# Side-chain replacements in a minibinder against CutA

The starting design was a 79-residue helical minibinder, modelled against the divalent-cation tolerance protein CutA from Insolitispirillum peregrinum.

Target sequence: MSRQTETDVQILYCTAADQQQALAIGQSLVDARLAACVNILGPMTSIYRWEDKTETSVEVAFIVKTTTECVDLAISLIKNMHSYELPCIVTVPVSGGCGDFLSWIRQSVAR

Starting design: SIREEHIRMLEELLAKVEAGEISEESLQERFREILEEMIEYAKEKQRKFYEDLIKVLPKMEKEPIAVLINIQIQILKNQ

Predicted complex (target, then binder):
């Protein structure tokens, strides 16, 4: 099954209020070995509805590369460190890729 | 306060790790005990974090555990 559909590697797509928050969260995830790496994509404009209003704000997007085993704790850490009560944290399962890179992710977490 | 006591317990544990005065197994056990106590006083998102951490803790090495202890100390101090 995993050979043809999904791996045990997960990507989290996340947002932070600013660059400083994204850096703090990313550093913590990698240092705690809950992520192999974190990519901070930089500032972006978010458009969304909140409390019956359309809002526009500047946020920072970041990507977390981890495993199925670590993903729940990684999410919990991000939530615990996040300034928002409802932060954007969504998972995307990885269906495949460069085997050596996927192996490096696995070796970098949960140790 | 209870929060100040939890900070003191975590700081004491972190100091033992930094001094090389605790085994990996003892560190895991002691941190679990502290987390279980903190759960009783924690708000929902903190409680979920502690619960998830307890599940993974037996697989973790000293270094990432120390990182998590320090993160928790900073979070508690900012409350």
């Amino acid at each position: 099954m995993s050979r043809q559909t999904e791996t045990d590697v997960q990507i989290l797509y996340c947002t932070a209020a600013d660059q400083q928050q994204a850096l703090a969260i990313g550093q913590s995830l990698v240092d705690a070995r809950l992520a192999a790496c974190v990519n901070i994509l930089g500032p972006m404009t978010s458009i969304y509805r909140w409390e019956d209003k359309t809002e526009t704000s500047v946020e920072v997007a970041f990507i977390v590369k981890t495993t199925t085993e670590c993903v729940d704790l990684a999410i919990s850490l991000i939530k615990n460190m996040h300034s928002y009560e409802l932060p954007c944290i969504v998972t995307v399962p990885v269906s495949g890729g460069c085997g050596d890179f996927l192996s490096w992710i696995r070796q970098s977490v949960a140790r | 306060s209870i929060r100040e006591e939890h900070i003191r317990m975590l700081e004491e544990l972190l100091a033992k790790v930094e001094a090389g005065e605790i085994s990996e197994e003892s560190l895991q056990e002691r941190f679990r005990e502290i987390l279980e106590e903190m759960i009783e006083y924690a708000k929902e998102k903190q409680r979920k974090f502690y619960e998830d951490l307890i599940k993974v803790l037996p697989k973790m090495e000293k270094e990432p555990i120390a990182v998590l202890i320090n993160i928790q100390i900073q979070i508690l101090k900012n409350q």

All structures and effects described here were predicted computationally and may not reflect real binding.

Binder helix 3 laid F49, D52, L53 and V56 against target L73, while helix 4 set P64, V67 and L68 around target A32, and I71 against target S28 and L77. Salt bridges joined binder K59 to target E69, and binder E61 and E63 to target R33. Each design carried replacements in the binder and was compared with the parent sequence, the best obtained up to that point.

## F to H at position 49, L to W at position 53, P to S at position 64

The predicted interaction suffered greatly with these replacements. F49 had covered target L73, S76, L77 and N80, L53 had met L73, and P64 had rested on target A32 and R33. Polar histidine and bulky tryptophan may have suited the leucine patch poorly, but the design could not be placed reliably and no single cause was identifiable.

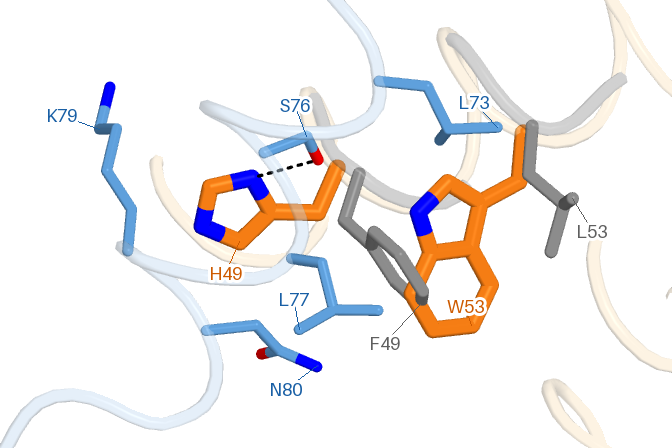
F to H at position 49 and L to W at position 53 near target L73 and L77, with old side chains gray, new ones orange and target residues blue. These views use one predicted model apiece and draw its polar contacts as dashes; the description keeps to bonds found in a majority of the models.

## D to Y at position 52, V to N at position 67

This design was predicted to bind far more loosely than the parent sequence, and its placement was uncertain. D52 had hydrogen-bonded to target S76, and V67 had lain against target D31 and A32. Tyrosine was perhaps too long to preserve that bond, and asparagine too polar for the alanine surface.

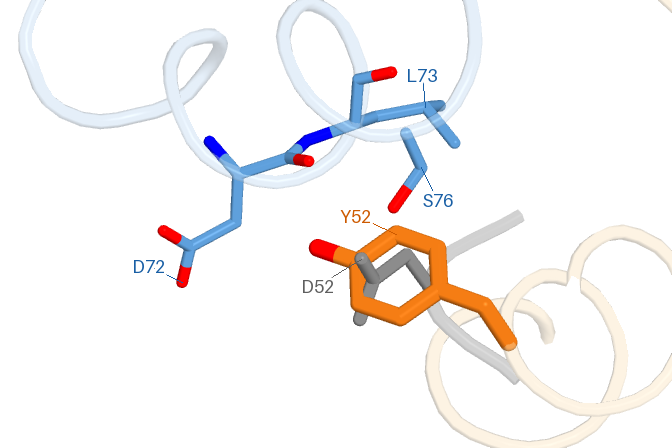
D to Y at position 52 beside target D72, L73 and S76.

## Q to T at position 46, K to G at position 59

Once T46 and G59 were in helix 3, expected affinity was lower. T46 gained a hydrogen bond to target N80, but G59 gave up the salt bridge to target E69, and binder D52 and V56 lost their packing against target L73. The missing charge and the flexibility of glycine may have outweighed the gain.

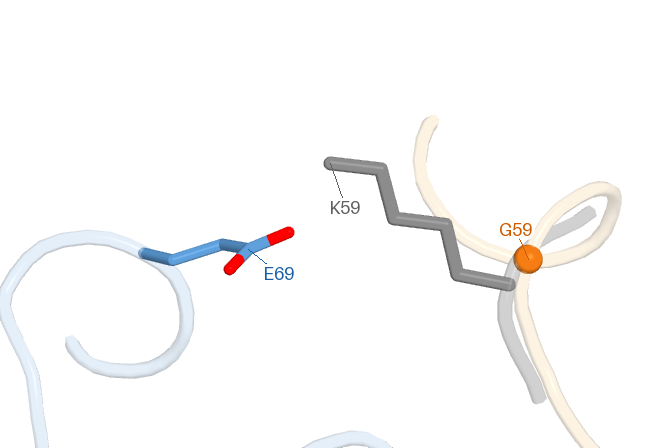
K to G at position 59 beside target E69.

## V to Q at position 67, L to V at position 68, I to S at position 75

These replacements were computed to be highly unfavorable. V67 and L68 had both contacted target A32, while I75 had grazed target N80 and M81. No dependable arrangement emerged, plausibly because helix 4 had lost much of its nonpolar face.

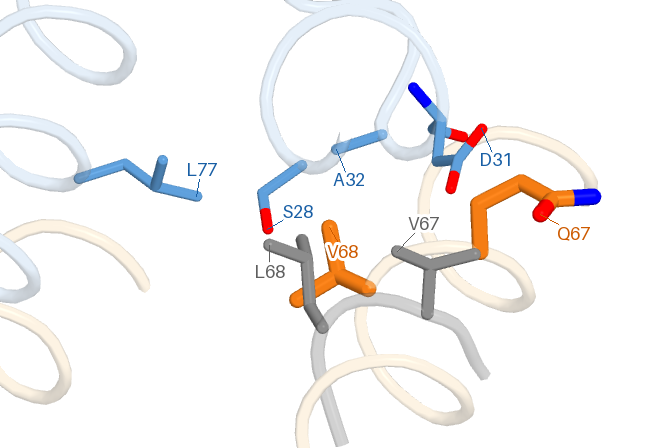
V to Q at position 67 and L to V at position 68 near target S28, D31, A32 and L77.

## F to D at position 49, M to Q at position 60, E to Y at position 61

The modelled interaction suffered severely, leaving the binder's position unresolved. D49 substituted a charge for the ring that had covered the target leucines. In the binder loop, M60 had made only marginal contact, but Y61 removed a carboxylate paired with target R33. Either change in charge could have been costly.

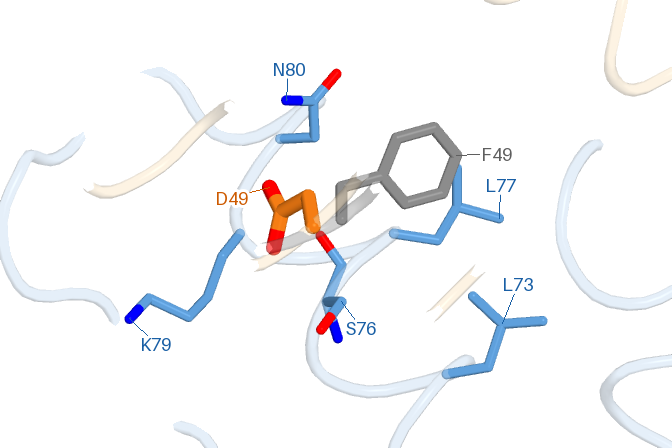
F to D at position 49, overlaid on the parent's pose, near target L73, S76, L77 and N80.

## K to F at position 45, I to N at position 75

Binding was predicted to be looser than for the parent sequence. K45 had skimmed target K79, N80, H82 and Y84, whereas F45 brushed only N80, probably leaving its ring exposed. N75 hydrogen-bonded to target N80, but binder E61 lost its backbone hydrogen bond and packing with target R111.

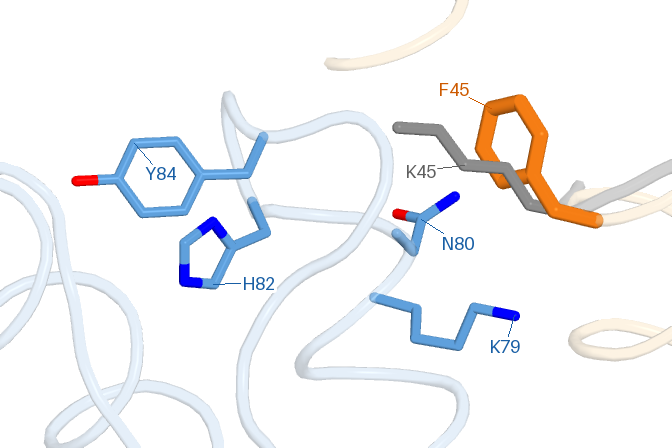
K to F at position 45 near target K79, N80, H82 and Y84.

## K to E at position 43, L to V at position 53

With E43 and V53 in place, predicted affinity was higher, and both were carried forward. Loop position 43 had no stable target contact before or after, and V53 met target L73 as leucine had. The smaller side chain may have fitted more easily, but the contacts did not explain the gain.

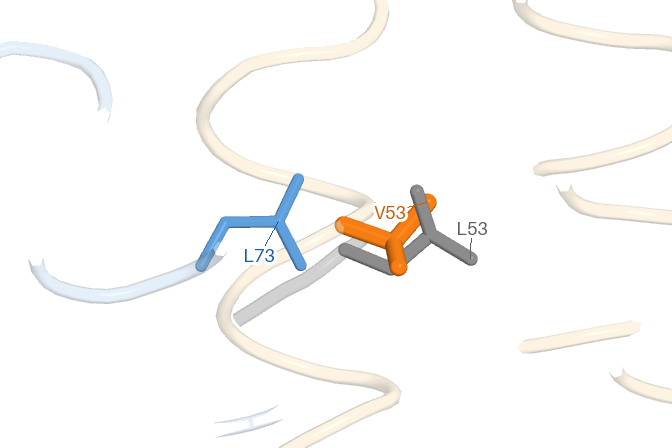
L to V at position 53 beside target L73.

## F to T at position 49, I to L at position 71

The computed effect of this pair was unfavorable. T49 retained contact with target S76 and hydrogen-bonded to N80, but no longer reached L73 or L77. Binder L71 also lost target L77, and binder V56 lost L73. A polar bond was apparently poor compensation for uncovering the leucines.

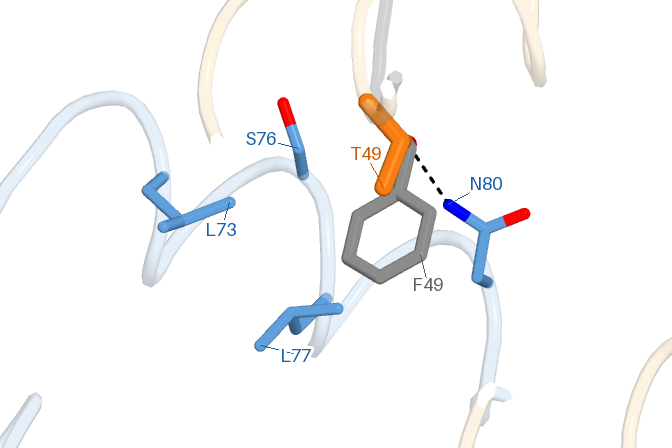
F to T at position 49 near target L73, S76, L77 and N80.

## E to K at position 37, V to L at position 56, I to M at position 75

The predicted interaction benefited, and this design became the parent sequence. L56 kept valine's contact with target L73 and extended to E69, while M75 settled against target N80, which isoleucine had only grazed. Position 37, in helix 2, formed no lasting contact. Longer nonpolar side chains probably improved the fit, although no replacement was tested alone.

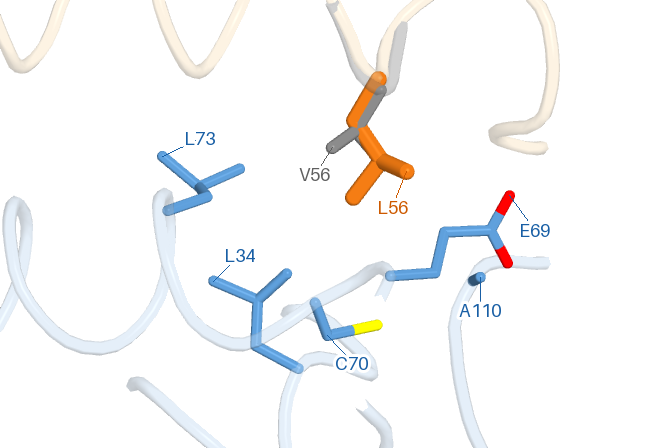
V to L at position 56 near target L34, E69 and L73.

## E to L at position 24, R to Q at position 30

Expected binding was on par with the parent sequence, which was retained. Neither helix 2 position engaged the target steadily before or after. Binder E61 lost its backbone hydrogen bond to target R111 without evident cost.

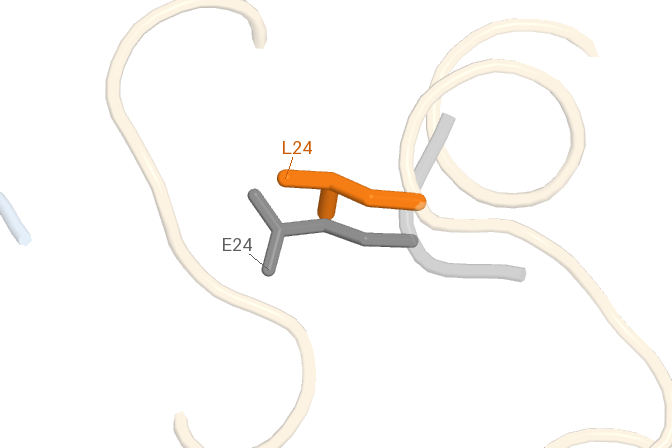
E to L at position 24, with no target residue close enough to draw.

## L to F at position 56, V to I at position 67

Once F56 and I67 were introduced, modelled affinity fell. F56 kept target L73 and reached L34, C70 and A110 but left E69, while I67 preserved valine's contacts. Further along helix 3, K45 lost its hold on target N80, suggesting that the ring had shifted the helix.

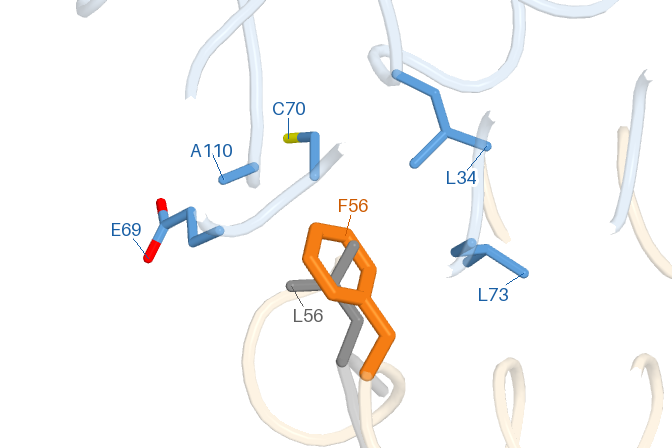
L to F at position 56 among target L34, E69, C70, L73 and A110.

## K to R at position 45, K to S at position 55

These replacements were unfavorable in the prediction. R45 still lay against target K79 and N80, exchanging a hydrogen bond with N80 for bonds to the backbone of target K79 and E85. S55 forfeited lysine's salt bridge to target D72, which may have been the greater loss.

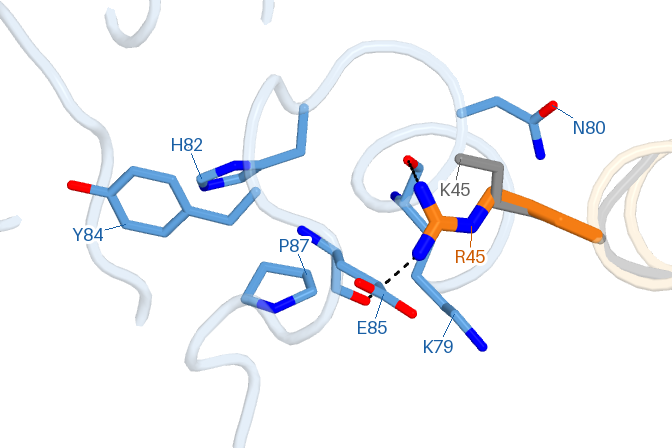
K to R at position 45 near target K79, N80 and E85.

## R to Q at position 30, Q to S at position 72

The computed interaction benefited, and both replacements entered the parent sequence. Neither position held a stable target contact before or after, so the interface offered no explanation. Q30 had made little difference alongside L24, which tentatively pointed to S72 in helix 4 without isolating it.

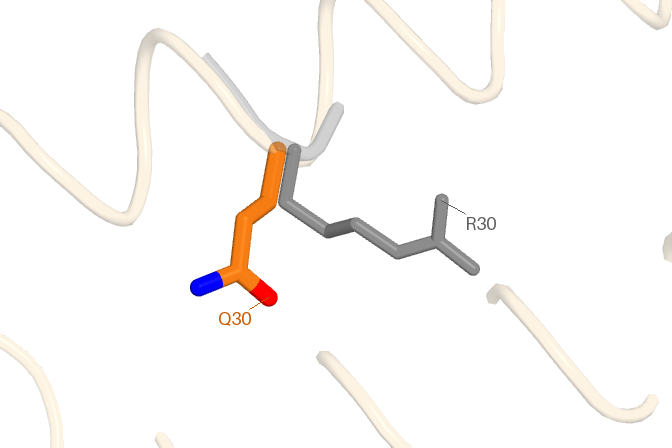
R to Q at position 30, with no target residue close enough to draw.

## Q to V at position 46, D to I at position 52

This design was expected to bind more loosely than the parent sequence. Position 46 remained at the fringe of target N80. I52 still touched target D72 and L73 and removed a like-charge pairing with D72, but lost the hydrogen bond to target S76. Binder E61 also disengaged from target R111, and these losses seemingly outweighed any relief from repulsion.

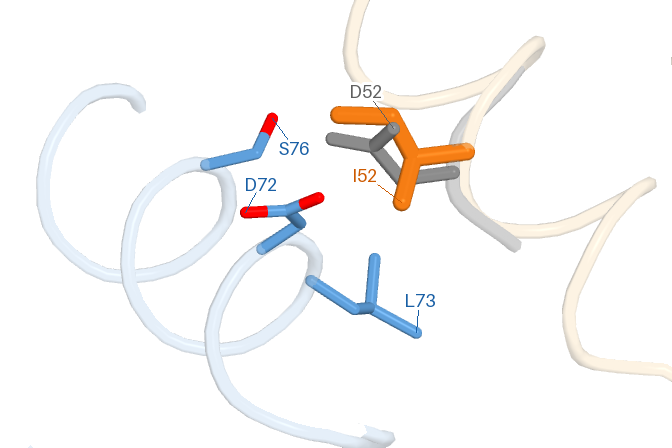
D to I at position 52 beside target D72, L73 and S76.

## K to Y at position 48, V to I at position 67

With Y48 and I67 present, predicted affinity was essentially unchanged, and neither was kept. Y48 only brushed target S76, and I67 met target D31 and A32 as valine had. This tolerance suggested that F56 had been the liability in the earlier design containing I67.

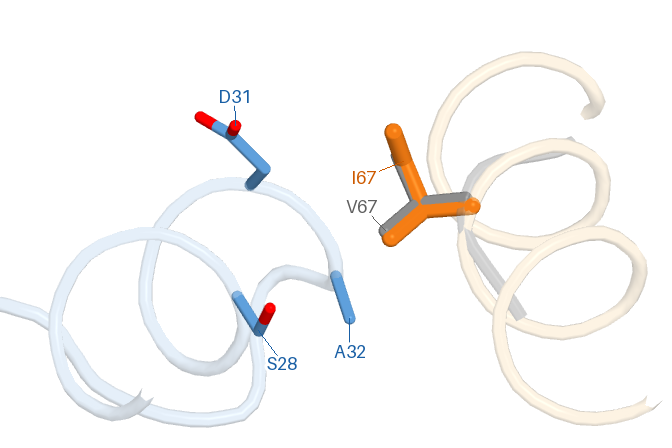
V to I at position 67 near target S28, D31 and A32.

## M to N at position 60, E to D at position 61

This pair of loop replacements was predicted to be strongly unfavorable. Position 60 stayed marginal. D61 kept the salt bridge to target R33 but lost glutamate's salt bridge, backbone hydrogen bond and packing with R111, while binder E63 lost its bridge to R33. Aspartate, one methylene shorter, probably could not span both arginines.

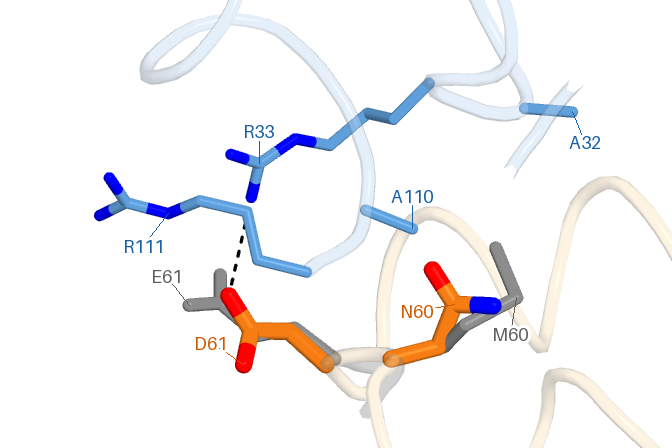
M to N at position 60 and E to D at position 61 near target A32, R33, A110 and R111.

## The resulting design and the preferences of CutA

The best design was the one that introduced Q30 and S72, having inherited K37, E43, V53, L56 and M75. It was predicted to be far better than the starting design, with a confidently modelled interface.

Final sequence: SIREEHIRMLEELLAKVEAGEISEESLQEQFREILEKMIEYAEEKQRKFYEDVIKLLPKMEKEPIAVLINISIQMLKNQ

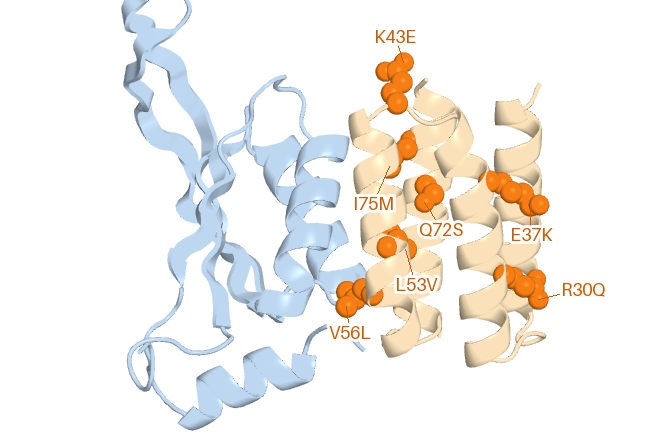
The final complex, with the target pale blue, the binder pale orange and side chains differing from the start as orange spheres.

The predictions favored a nonpolar binder face over target L73 and L77, comprising aromatic F49 and aliphatic V53, L56 and I71. Binder P64, L68 and valine or isoleucine at position 67 covered target A32, and M75 reached target N80. Around this face, the preferred designs paired binder K45 with target N80, D52 with S76, K55 with D72, K59 with E69, E63 with R33, and the long carboxylate of E61 with both R33 and R111.

Because replacements were always made together, individual preferences remained inferences. On that basis, the predictions argued against polar residues at binder positions 49 and 67, aromatic rings at 45, 53 and 56, loss of the charged side chains at 52, 55 and 59, and shortening or neutralizing E61.